The target is eS24, a protein of the small ribosomal subunit in archaea. The site covers a helix, the loop that follows it and nearby strands, and the binder is an antibody Fv.

Target sequence: MKVKISSEEYNPLLKRKEVAFEVEHRDTGGTPSRFEIKKRLASLLKIDPELVYVKKMETKTGTMIAVGEANAYDSAEQAKLVEPEHIIARNAPPEKQKEPEKPEKPEKPKEPEELGKEKEE

Starting design: VH: EVQLVQSGAEVKKPGASVKVSCKASGYNFINAAYHWVRQAPGQGLEWIGGINAAFGIIKYRQKFQGRVTMTADTSTSTVYMELSSLRSEDTAVYYCARSRIDTDDNEPIPALDVWGQGTLVTVSS VL: DVQVTQSPSSLSASVGDRVTITCRSSQSIYDPNIVIEISWYLHKPGKAPQLLIYEISNRFSGVPDRFSGSGSGTDFTLTISSLQPEDFATYYCMQDVYARNTFGQGTKVEIK

Numbering is sequential along each chain. Binder residues are marked VH or VL, and unmarked residues are the target's. Every structure and binding outcome here was computed, not measured.

At the start, VL CDR1 lay against the target helix around Lys39 and Ser43. Both CDR3 loops approached Lys46 in the following loop, while VH CDR2 reached across Ile47 to the strands.

## Variant 1: VH 99 and VL 34

VH Ser99→Ala + VL Ile34→Leu gave a large predicted loss. The serine had only grazed Lys46, and the isoleucine Lys39; neither replacement kept a stable contact. Elsewhere, VH Pro108 came off Leu44 and VL Pro32 lost its backbone hydrogen bond to Lys39, suggesting that the binder's loops had shifted.

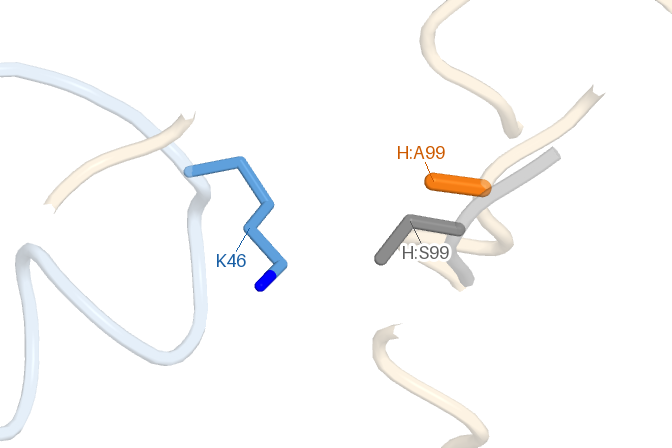
VH Ser99→Ala near Lys46, with the old side chain gray, the new one orange and the target blue. The close-ups each come from a single predicted structure, whose polar contacts are dashed; the discussion ignores those that don't recur across predictions.

## Variant 2: VH 55 and VL 33

VH Phe55→Val + VL Asn33→Asp was predicted to bind far worse than the start. The phenylalanine had nestled among Lys17, Ile47, Ala72 and Tyr73, while the asparagine brushed Phe35, Lys39 and Glu95. The variant could not be placed reliably. Valine may be too short to cover the ring's patch, though the added negative charge could also have mattered.

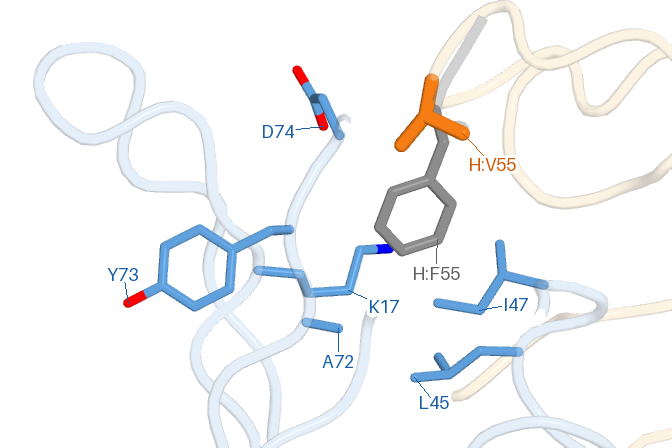
VH Phe55→Val, overlaid on the earlier pose, with Lys17, Ile47, Ala72 and Tyr73.

## Variant 3: VL 34

Alone, VL Ile34→Leu had a strongly negative predicted effect, leaving the binding mode uncertain. The isoleucine's faint contact with Lys39 does not explain this. Its branching near the backbone may help shape VL CDR1.

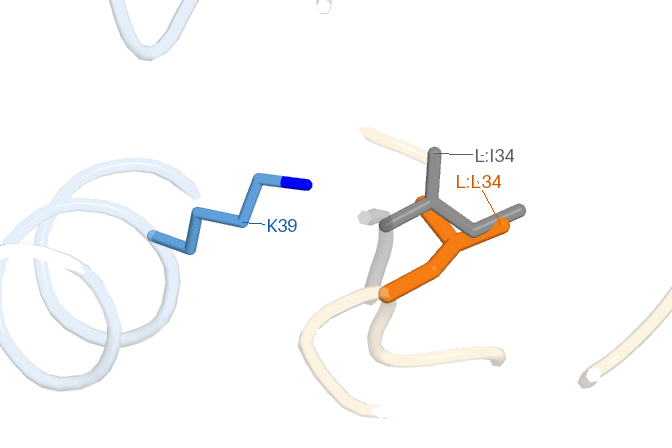
VL Ile34→Leu beside Lys39.

## Variant 4: VH 52 and VH 110

With VH Asn52→Phe + VH Pro110→His, the Fv was much less likely to bind, by the model, and no convincing complex emerged. The asparagine had hydrogen-bonded to the backbone of Leu45 and Lys46, whereas the proline just reached Lys46. A phenyl ring cannot make those bonds, a plausible cause, but neither mutation was tested separately.

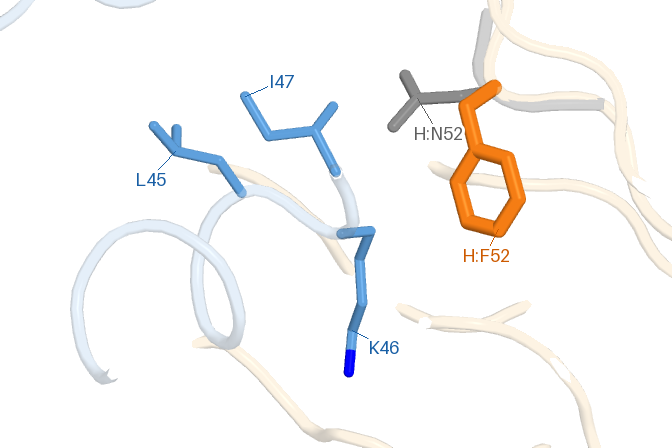
VH Asn52→Phe, superimposed on the earlier pose, with Leu45, Lys46 and Ile47.

## Variant 5: VH 55 and VL 32

VH Phe55→Leu + VL Pro32→Thr was inferior to the start by the score. Leucine stayed against Ile47 but traded Lys17, Ala72 and Tyr73 for Tyr10 and Asp74. Threonine preserved the backbone hydrogen bond to Lys39. Meanwhile, VH Ala33 settled against Lys46, and VH Asn52 lost its bond to that residue's backbone. A flat ring may suit the strand surface better than leucine, although the threonine could share the blame.

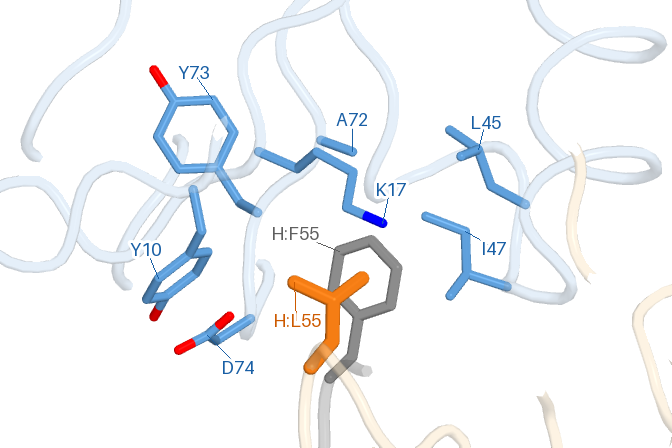
VH Phe55→Leu among Tyr10, Lys17, Ile47, Ala72, Tyr73 and Asp74.

## Variant 6: VL 37

A large predicted loss followed VL Glu37→Tyr. The glutamate had made only glancing contact with Ser43, and the variant's position was unresolved. Contacts offer little explanation, but a bulky ring might crowd the space beside the helix.

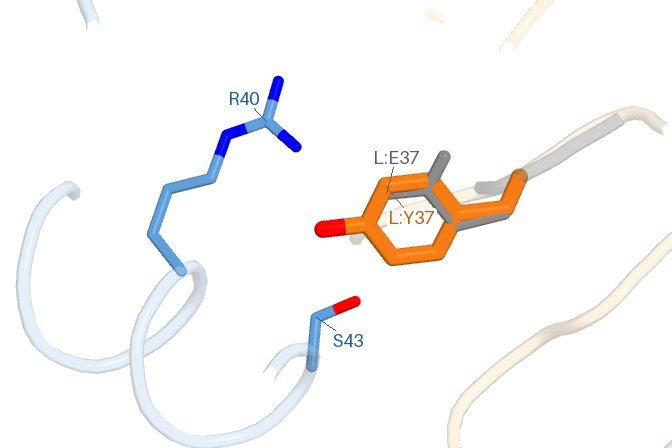
VL Glu37→Tyr, laid over the earlier pose, near Arg40 and Ser43.

## Variant 7: VL 34 and VL 98

VL Ile34→Gln + VL Tyr98→Trp was far inferior by the score and yielded no dependable complex. The isoleucine had skimmed Lys39, while the tyrosine rested on Ala42, Ser43, Asp48 and Pro49. Tryptophan may be too large for that junction of helix and loop, but changing VL Ile34 alone had already been costly.

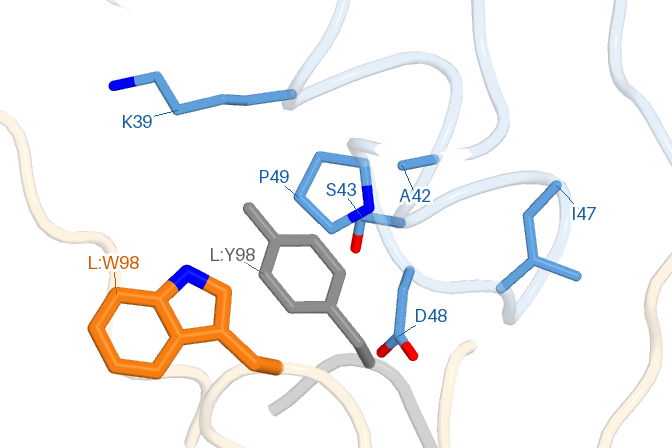
VL Tyr98→Trp, overlaid on the earlier pose, with Ala42, Ser43, Asp48 and Pro49.

## Variant 8: VL 98

The single mutation VL Tyr98→His made binding much less likely, by the model. No trustworthy placement remained to inspect. Histidine's smaller, more polar ring probably covers the surface between Ala42 and Pro49 less well than tyrosine did.

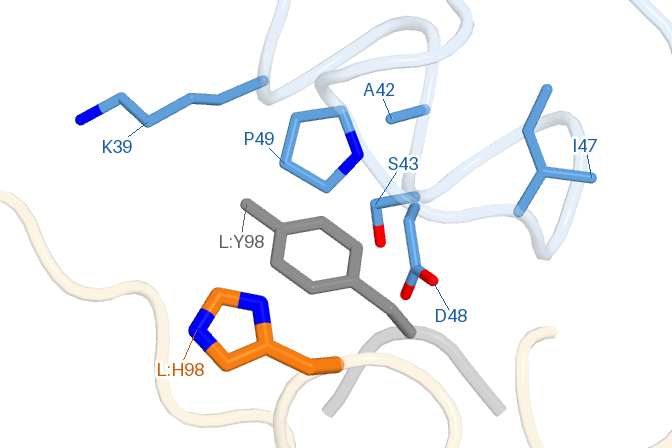
VL Tyr98→His, superimposed on the earlier pose, with Ala42, Ser43, Asp48 and Pro49.

## Variant 9: VH 57 and VH 102

For VH Ile57→Tyr + VH Asp102→Met, the predicted effect was strongly negative. The isoleucine had lightly touched Ile47, Leu51 and Asp74, and the aspartate had leaned on Leu44, their backbones hydrogen-bonded. The new arrangement was too uncertain to read. Tyrosine might crowd its surroundings, or methionine might alter the loop shape supporting that bond.

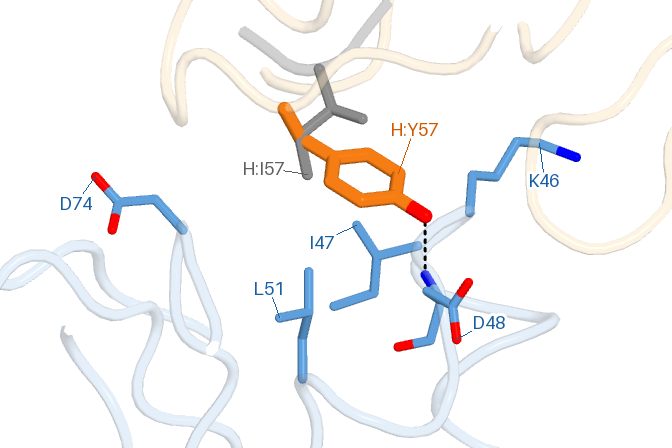
VH Ile57→Tyr near Ile47, Leu51 and Asp74.

## Variant 10: VL 32

VL Pro32→Trp was predicted to bind far worse, with no well-defined fit. The proline had bonded to Lys39 through its backbone. Because threonine kept that bond in variant 5, tryptophan's bulk seems a likelier reason for the lost fit than the absence of proline.

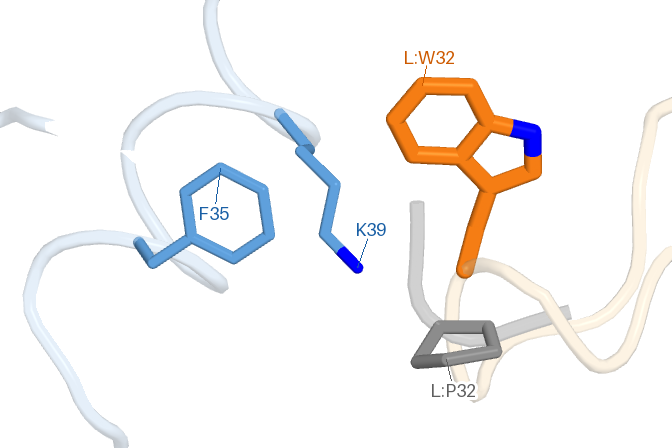
VL Pro32→Trp, laid over the earlier pose, beside Phe35 and Lys39.

## Variant 11: VH 99 and VL 98

VH Ser99→Tyr + VL Tyr98→Phe brought a large predicted loss, leaving the start as the best design so far. The pair put a big ring where serine had grazed Lys46 and removed the hydroxyl from the ring lying by Asp48 and Pro49. Without a reliable structure or single variants, crowding and lost polarity cannot be told apart.

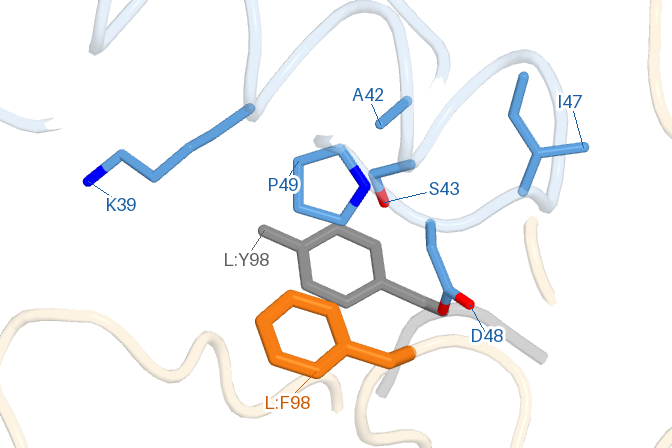
VL Tyr98→Phe, overlaid on the earlier pose, with Ala42, Ser43, Asp48 and Pro49.

## Variant 12: VH 110

VH Pro110→Gln was predicted to bind better and became the best design so far. Where proline had scarcely reached Lys46, glutamine hydrogen-bonded to it and also lay against Leu44. The salt bridge from VL Asp96 to Lys46 disappeared. The longer side chain, with an amide able to accept a bond from lysine, apparently more than compensated.

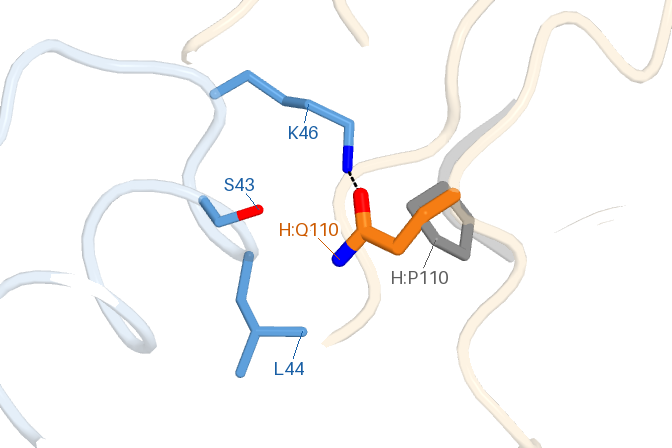
VH Pro110→Gln with Ser43, Leu44 and Lys46, the old binder superimposed on the new pose.

## Variant 13: VH 33 and VH 104

Adding VH Ala33→Val + VH Asp104→Ala gave a predicted gain, and both were carried forward. Valine sat against Lys46, as alanine had in the preceding design. VH Asp104 had brushed Ile5, and its replacement skimmed Lys4, Ile5 and Ser6.

Elsewhere, VH Gln110 gained a hydrogen bond to the Ser43 backbone, VL Asp96 recovered its salt bridge with Lys46, and VL Tyr98 extended its packing to Ile47. Valine may brace the lysine's hydrocarbon stem, or alanine may avoid the cost of partly burying a charge. Neither can be credited alone.

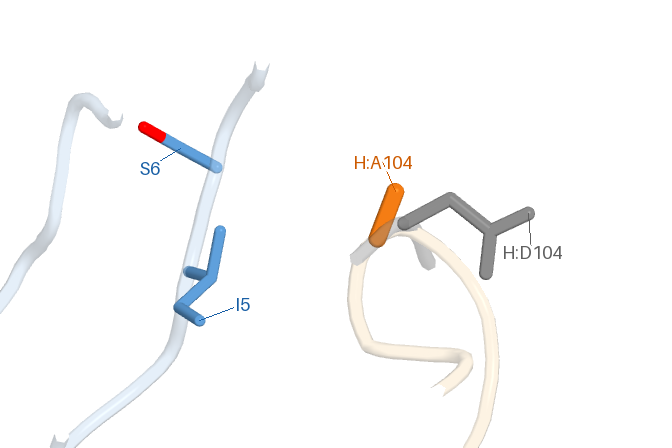
VH Asp104→Ala beside Ile5 and Ser6.

## Variant 14: VH 108

The predicted effect of VH Pro108→Phe was roughly neutral, and it was not kept. Both side chains rested on Leu44. The larger ring found no additional partner, suggesting that proline already supplied enough nonpolar surface.

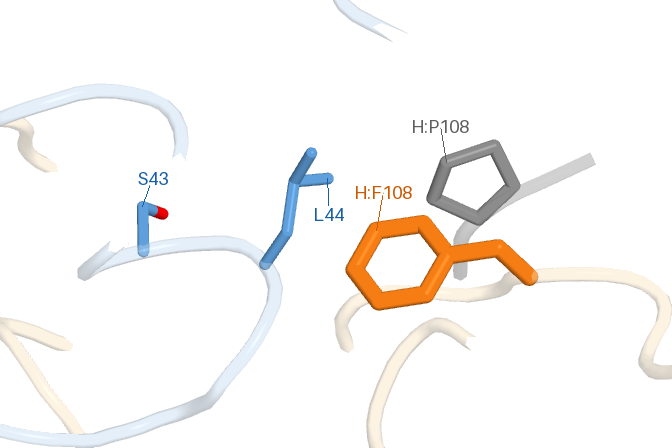
VH Pro108→Phe beside Ser43 and Leu44.

## Variant 15: VH 52 and VH 58

By the score, VH Asn52→Arg + VH Ile58→Trp was far inferior to the best design so far, and its placement was doubtful. The asparagine had bonded to the backbone of Leu45 and Lys46, while the isoleucine grazed Lys119 and Glu120. Arginine can donate hydrogen bonds but may be too long here; tryptophan could also have distorted VH CDR2.

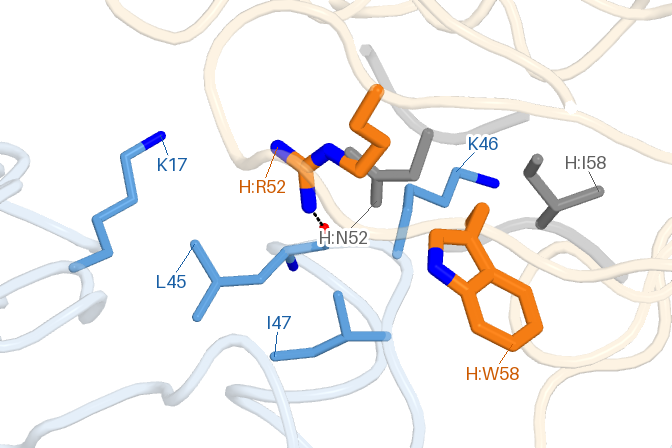
VH Asn52→Arg + VH Ile58→Trp with Lys17, Leu45, Lys46 and Ile47.

## The best design

Variant 13 was best overall, carrying VH Ala33→Val + VH Asp104→Ala + VH Pro110→Gln. It was predicted to bind far better than the start, with a confidently modelled interface.

Final design: VH: EVQLVQSGAEVKKPGASVKVSCKASGYNFINAVYHWVRQAPGQGLEWIGGINAAFGIIKYRQKFQGRVTMTADTSTSTVYMELSSLRSEDTAVYYCARSRIDTADNEPIQALDVWGQGTLVTVSS VL: DVQVTQSPSSLSASVGDRVTITCRSSQSIYDPNIVIEISWYLHKPGKAPQLLIYEISNRFSGVPDRFSGSGSGTDFTLTISSLQPEDFATYYCMQDVYARNTFGQGTKVEIK

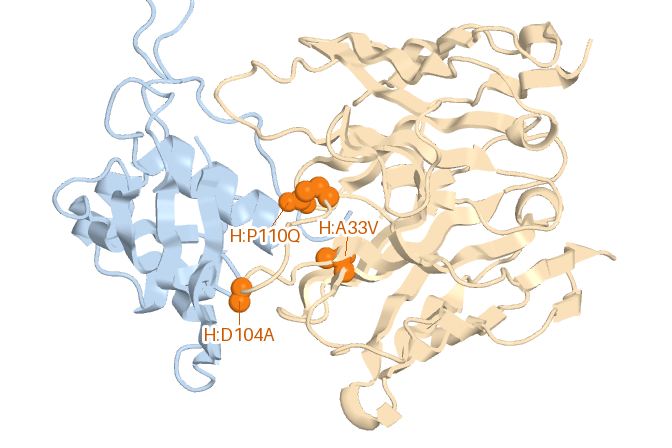
The final complex, with the target pale blue, the binder pale orange and side chains differing from the start as orange spheres.

## What this target wants

The predictions favor surrounding Lys46 with nonpolar side chains (VH Val33, VH Ile101 and VL Ala99), an amide at VH 110 and a carboxylate at VL 96. A short amide at VH 52 suits the exposed backbone of Leu45 and Lys46.

Around that center, they favor phenylalanine at VH 55 against Ile47 and the strands, and tyrosine at VL 98 between Ala42 and Pro49. Compact nonpolar residues at VL 35 and VH 108 cover the helix, and positive VH Lys59 pairs with Asp48. At the target's tail, VH Tyr60 and VL Arg100 meet Glu121.

The predictions argue against replacing VL Ile34, even with leucine, against histidine at VL 98, and against large rings at VL 32 or VL 37. Shrinking VH Phe55 or enlarging VH Asn52 also looks unfavorable, though that evidence came only from paired mutations.